User: The target is a probable phospholipid hydroperoxide glutathione peroxidase from Mesangiospermae.

Target sequence: MASQSKTSVHDFTVKDAKGQDVDLSIYKGKLLLIVNVASQCGLTNSNYTELSQLYDKYKNQGLEILAFPCNQFGAQEPGDNEQIQEFACTRFKAEFPIFDKVDVNGDNAAPLYKHLKSSKGGLFGDSIKWNFSKFLVDKEGNVVERYAPTTSPLSIEKDIKKLLETA

Starting minibinder: QERYYSQRDEREMRALARLAANNPELAPILLEDVREFMRKGGDSGSPVIQRALRFLERVEAEFRHHHHHHQ

Predicted complex (target, then binder):
Amino acid sequence: MASQSKTSVHDFTVKDAKGQDVDLSIYKGKLLLIVNVASQCGLTNSNYTELSQLYDKYKNQGLEILAFPCNQFGAQEPGDNEQIQEFACTRFKAEFPIFDKVDVNGDNAAPLYKHLKSSKGGLFGDSIKWNFSKFLVDKEGNVVERYAPTTSPLSIEKDIKKLLETA
Amino acid sequence: QERYYSQRDEREMRALARLAANNPELAPILLEDVREFMRKGGDSGSPVIQRALRFLERVEAEFRHHHHHHQ
């Protein structure tokens, strides 16, 4: 059983690719993998491929993948939301939601990312280090794990299976 | 702060160092966190971690020389 917290990922509102508000409470009861993404990174092909594989395998078992484009690392996500959507869908058959572009570090970081970082820090601190950092969020909205950019999505599968089986 | 690093921590640090070789902007981002961690009494005692950090410092120095005021 996850520890109780007064702040849940479900308490946040984000913008979808069309600029519409999405209340994350719609994801109550889902296991969430939250990833900052980029189209022009050396990690892009492997991460998008493996994220799509995980989503295909687990979406009907309660996995949701929430992708947030971010241009803060090497300026490797310069496109607008439409270009990013077309890239992900056409190149990788990505069917998971891709949201409005955000900052993940600095004063203008999205409130969701400020919460994620404060909930689970990295090896030497809580800043997002690069494209394709990942956070795992349980069905109650608690941040339970954080993964480095270099951790492949498929290597997270055992944690996903465990948490999907937990009531 | 824990003074022992697991094999997972060491693999992650090596992988981040390799990523920084081709993405030098990563080095100052990571080293800023490392410096704060050390200031708060943290310990980078693993030889693997220390070697990766020295490499990252060289990458940071080269990045700042060529990209002063960039980002």

Reply: Every structure and binding effect discussed here is computed, not measured.

User: Binder V34, in helix 2, rests against target F124. Is predicted binding tighter, looser or the same with V34->T?

Reply: Much looser, and no reliable bound arrangement emerges. Threonine is about valine's size, so its hydroxyl is probably unwelcome beside the aromatic ring. The starting design remains the incumbent.

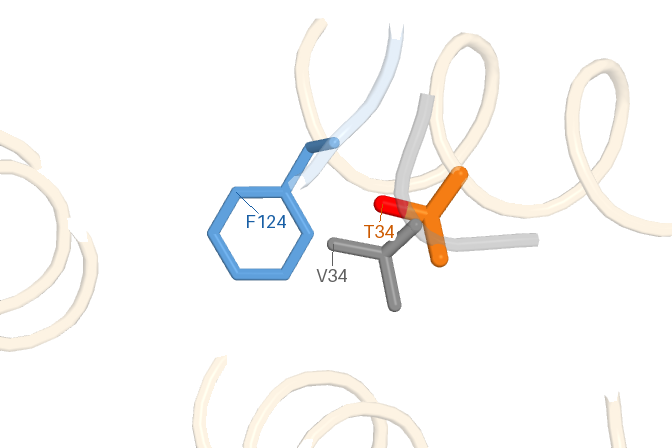
V34->T beside target F124, with the old side chain gray, the new one orange and target residues blue. Only one of the repeated predictions is pictured each time, with dashes for its possible hydrogen bonds; the text goes by what most predictions agree on, which may be fewer bonds.

User: Does V34->A, at that same contact, undermine what the incumbent does well?

Reply: No, it builds on it in the prediction and becomes the incumbent. A34 still meets target F124, which gains binder L53 as a neighbor and loses binder D33. A smaller nonpolar side chain may let the ring settle toward helix 3.

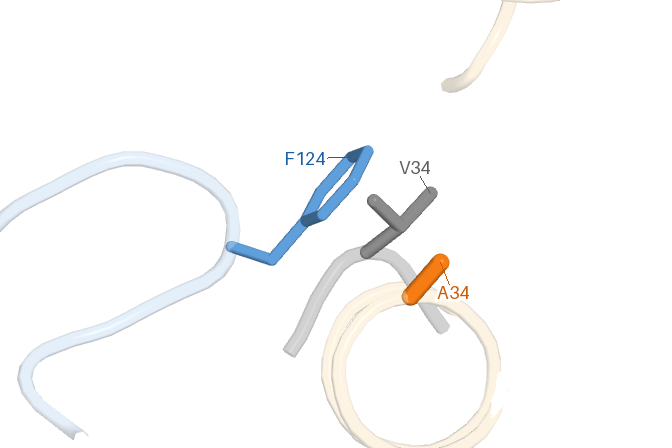
V34->A beside target F124.

User: Binder M13, in helix 1, touches target L123 and F124. Does M13->A give better affinity than the incumbent has?

Reply: No, far poorer predicted affinity, with no dependable placement. Alanine probably leaves a gap against those hydrophobic residues.

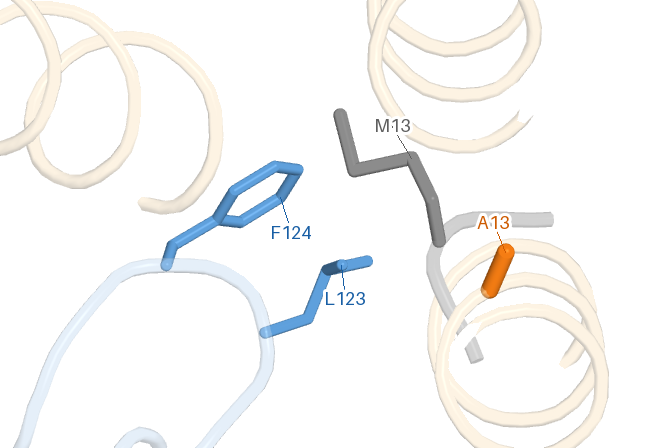
M13->A with target L123 and F124.

User: Binder A15 touches target T150, and binder L30 touches target K129. Binder D33 forms a salt bridge with that lysine and a hydrogen bond to target S127. Does A15->L/L30->E/D33->E weaken or strengthen the grip?

Reply: It greatly weakens the modelled grip, leaving the contacts uncertain. Extra charge and a longer acid may disturb the fit around the lysine, but no replacement can be blamed individually.

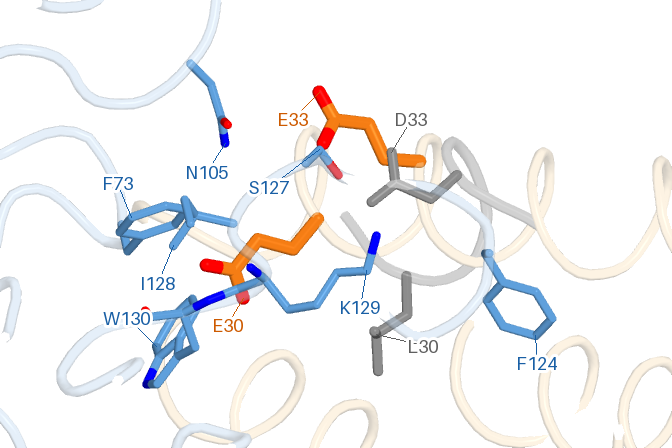
D33->E and L30->E overlaid on the earlier pose, near target S127, K129 and W130.

User: Binder L19, in helix 1, lies against target L43, W130 and T150. What is the verdict on L19->M: tighter, looser or the same?

Reply: Far looser, as predicted, with no trustworthy pose. Leucine's branched shape may suit this patch better than flexible methionine, though that hardly explains so large a drop.

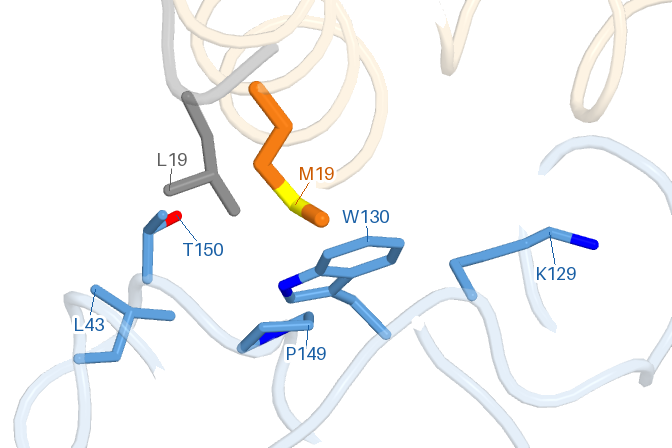
L19->M with target L43, W130 and T150.

User: Binder E12, in helix 1, contacts target A148. Does E12->L undermine the incumbent?

Reply: Yes, predicted binding suffers badly, and the binder finds no convincing position. This spot may need a polar or charged group.

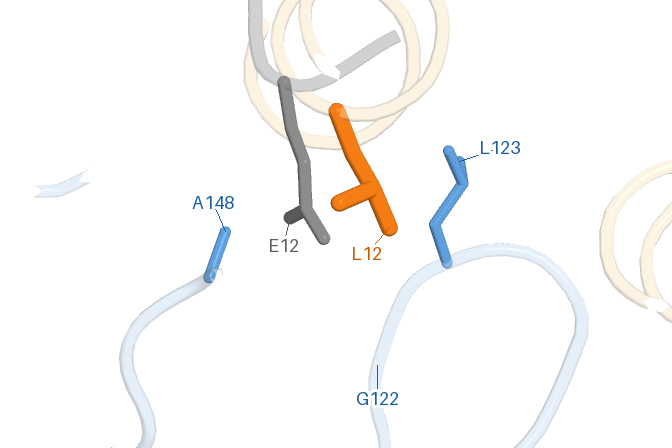
E12->L overlaid on the earlier pose, near target L123 and A148.

User: Does D33->W, replacing the helix 2 partner of target S127 and K129, improve affinity?

Reply: No, expected affinity is far poorer, with no reliable complex. Tryptophan cannot form the salt bridge and may crowd the target loop.

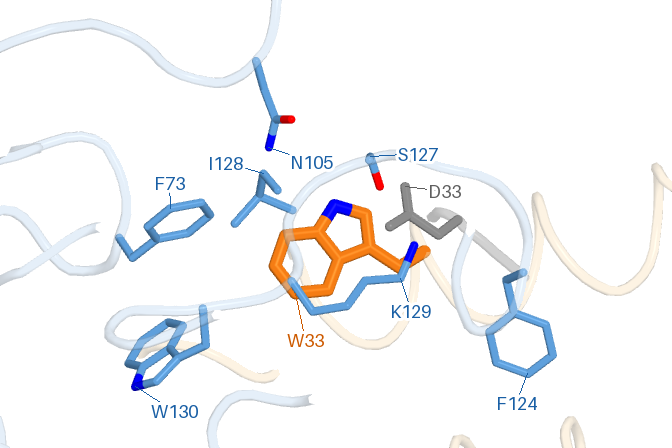
D33->W overlaid on the earlier pose, near target S127, K129 and W130.

User: Binder Y5, in a loop, and I49, in helix 3, both touch target F124, while binder D33 holds target S127 and K129. Does Y5->K/D33->N/I49->V weaken or strengthen the grip?

Reply: It sharply weakens the predicted grip, and the placement is unresolved. Losing the aspartate's charge and thinning the ring's nonpolar cover could both contribute.

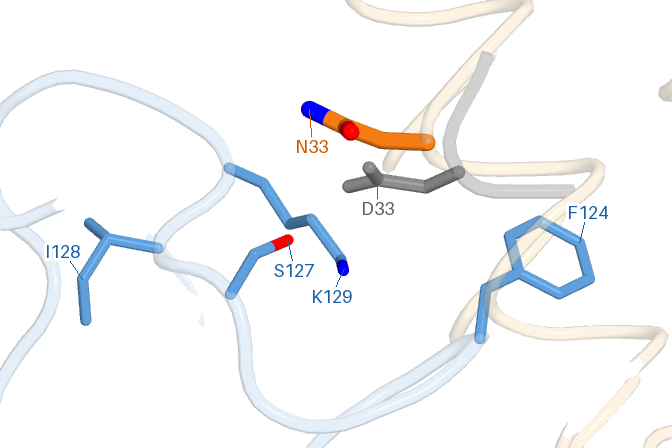
D33->N overlaid on the earlier pose, near target S127 and K129.

User: Binder L16, in helix 1, sits on target P149. Is binding tighter, looser or the same with L16->Y?

Reply: About the same in the prediction, so the incumbent keeps L16. Tyrosine retains target P149 and also reaches L123 and K129. There seems to be room for a ring, but the added contacts bring no clear benefit.

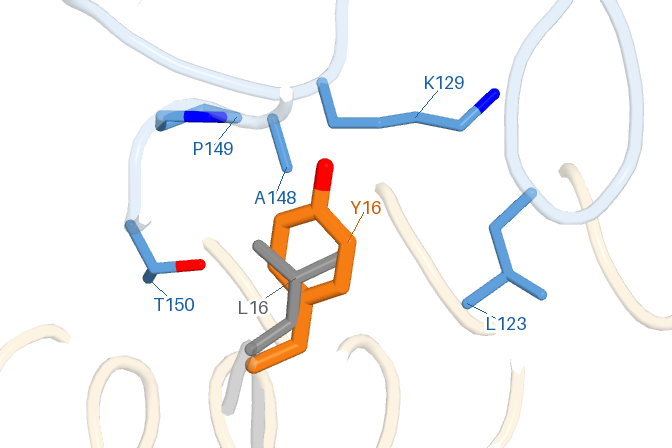
L16->Y with target L123, K129 and P149.

User: Does E12->F, replacing the glutamate against target A148, undermine what already works?

Reply: Yes, severely: the modelled binder has no dependable pose. With leucine also faring badly, the likely lesson is that hydrophobic side chains cannot stand in for this glutamate.

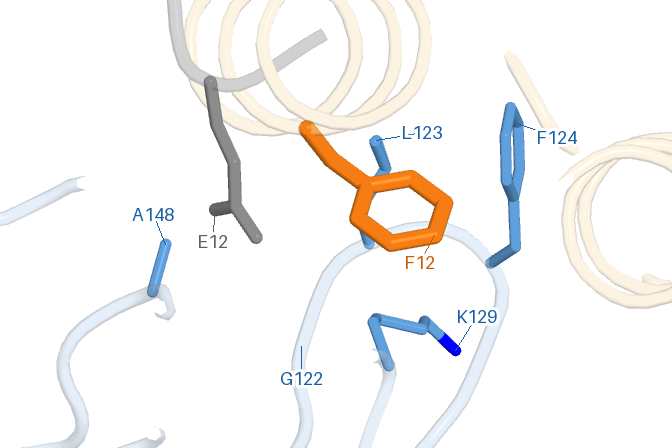
E12->F overlaid on the earlier pose, near target L123, F124 and A148.

User: Binder M13, F37 and L53 meet target F124 from separate helices, and the methionine also touches target L123. Does M13->L/F37->R/L53->F give better affinity?

Reply: No, computed affinity is much poorer, with no credible docking. Arginine's charge in this hydrophobic cluster is a plausible cause, though the mutant does not isolate it.

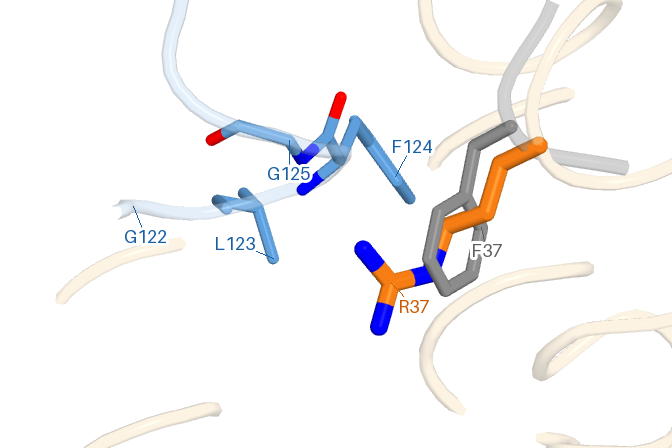
F37->R overlaid on the earlier pose, near target L123, F124 and G125.

User: Binder E25, in helix 2, touches target W130, while binder I49 and L53 touch target F124. Does E25->D/I49->F/L53->T loosen or strengthen the hold?

Reply: It loosens the predicted hold. D25 and F49 keep their respective partners, but T53 makes no lasting contact, and binder Y5 loses target F124. Poorer enclosure of that ring may be responsible.

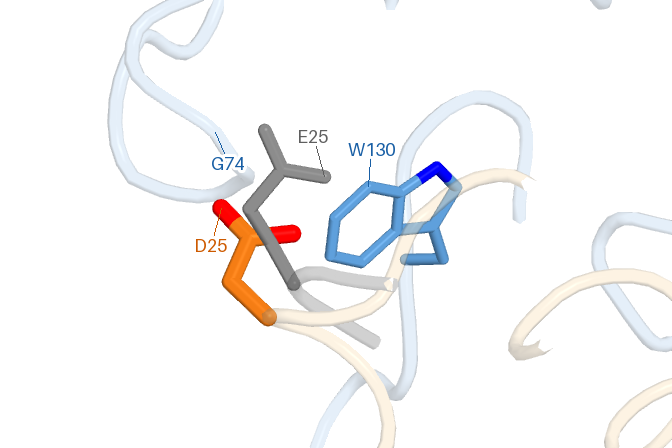
E25->D with target G74 and W130.

User: D33->K replaces the aspartate that engages target S127 and K129. Tighter, looser or the same?

Reply: Much looser by prediction, with no reliable placement. Lysine probably repels target K129. Every mutant that gives up this aspartate fares badly, suggesting that its charge, and perhaps its length, matters.

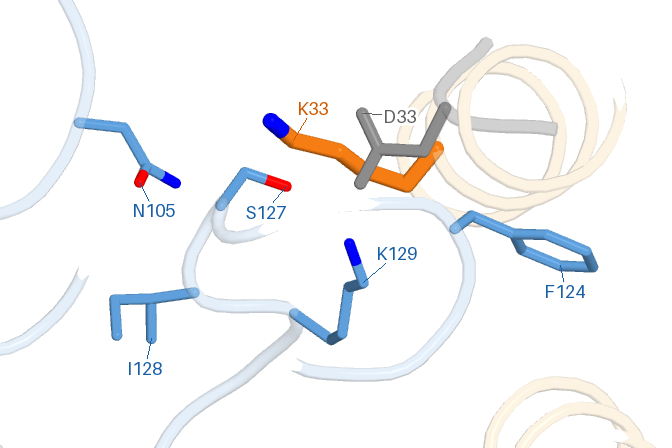
D33->K overlaid on the earlier pose, near target S127 and K129.

User: Binder Y5 touches target F124, binder A15 touches target T150, and binder A52, in helix 3, has no persistent target contact. Does Y5->I/A15->N/A52->S undermine the incumbent?

Reply: No, it improves predicted binding and becomes the incumbent, with A34 retained. I5 and N15 keep the same partners, S52 stays off the interface, and binder L53 loses target F124. Isoleucine may fit the ring better, or asparagine may suit the polar threonine, but the contacts do not settle the credit.

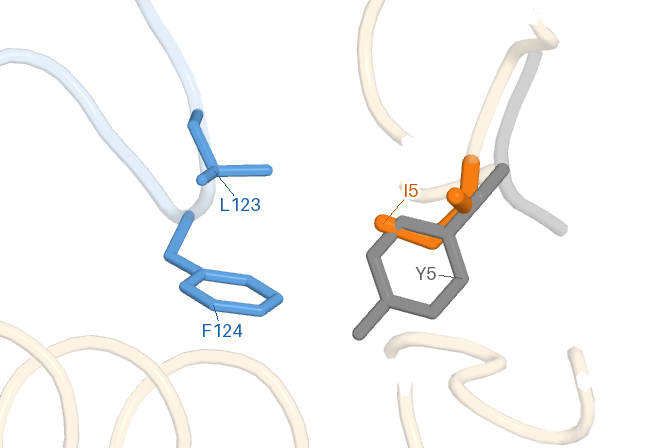
Y5->I with target L123 and F124.

User: Binder I5 now meets target F124, binder L19 meets target L43 and W130, and binder F63, in helix 3, has no steady target partner. Does I5->Y/L19->M/F63->H improve affinity?

Reply: No, predicted affinity is poorer. Y5 keeps the ring contact, M19 adds target T150 to leucine's partners, and H63 remains uninvolved. Binder L53 regains target F124, while binder D9 loses target L123. Methionine can evidently be accommodated in this background, yet both mutants carrying it lose ground. The restored tyrosine or the histidine could also contribute.

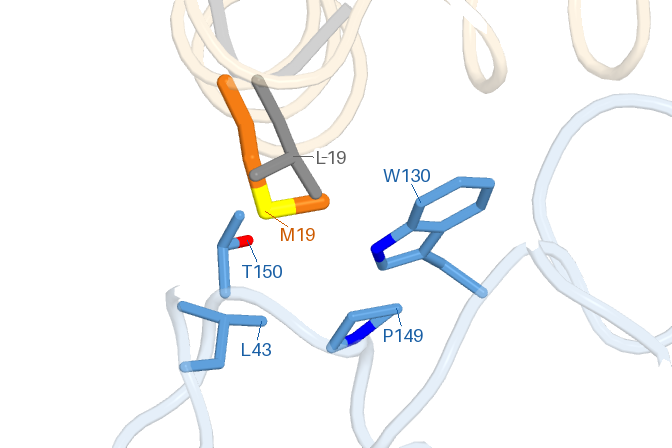
L19->M with target L43, W130, P149 and T150.

User: Binder A34 rests on target F124. Does A34->G weaken or strengthen the grip?

Reply: Neither, the modelled grip is essentially unchanged, and A34 stays. Glycine only grazes the ring, but binder D33 and L53 now reach it, and binder L16 reaches target K129. These shifts may offset the missing methyl group.

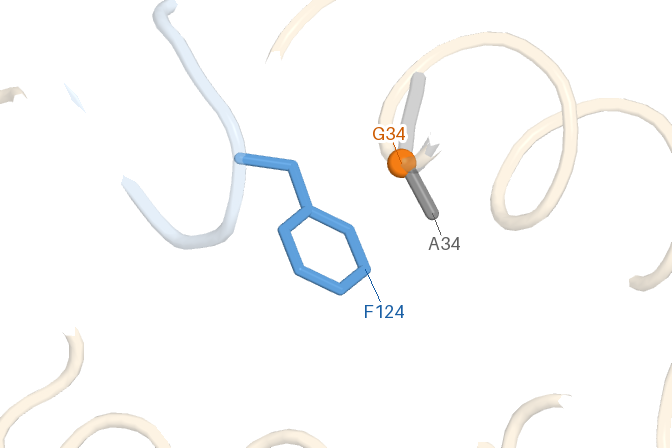
A34->G beside target F124.

User: In binder helix 1, Q7 and A17 lack stable target contacts, while M13 lies against target L123 and F124. What is the verdict on Q7->A/M13->A/A17->L?

Reply: Far looser predicted binding, with no convincing pose. Losing methionine is the likeliest cause, since M13->A alone is similarly damaging in an earlier background.

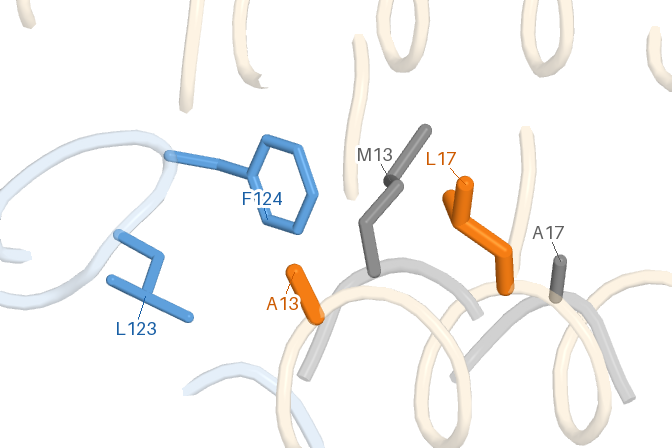
M13->A and A17->L with target L123 and F124.

User: Which design is best overall, and what does this target want from a binder?

Reply: The best carries Y5->I/A15->N/V34->A/A52->S. It is predicted to bind far better than the start, with a confidently modelled interface.

Its sequence: QERYISQRDEREMRNLARLAANNPELAPILLEDAREFMRKGGDSGSPVIQRSLRFLERVEAEFRHHHHHHQ

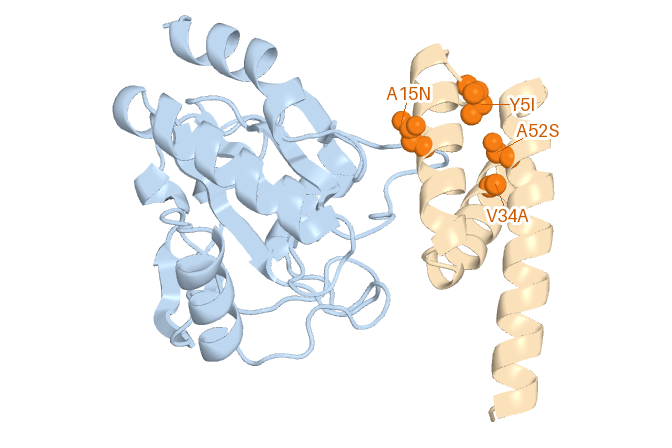
The whole final complex, with the target pale blue, the binder pale orange and side chains that differ from the start as orange spheres.

The predictions favor a nonpolar pocket around target F124, built from binder I5, M13, A34, F37 and I49. Position 13 does best with methionine, which also reaches target L123. Position 34 does best small, with alanine ahead of valine and glycine about equal to alanine.

They also favor binder D33 paired with target S127 and K129, and binder E12 beside target L123 and A148. Binder L19 covers target L43 and W130, and binder N23, E25, L26 and I29 join it around the tryptophan. Binder position 16 accepts leucine or tyrosine against target P149. Binder R8 forms a salt bridge with target E145, though no mutant tests its value.

The predictions argue against threonine at binder position 34, alanine at 13, hydrophobic residues at 12, methionine at 19, and giving up the aspartate at 33.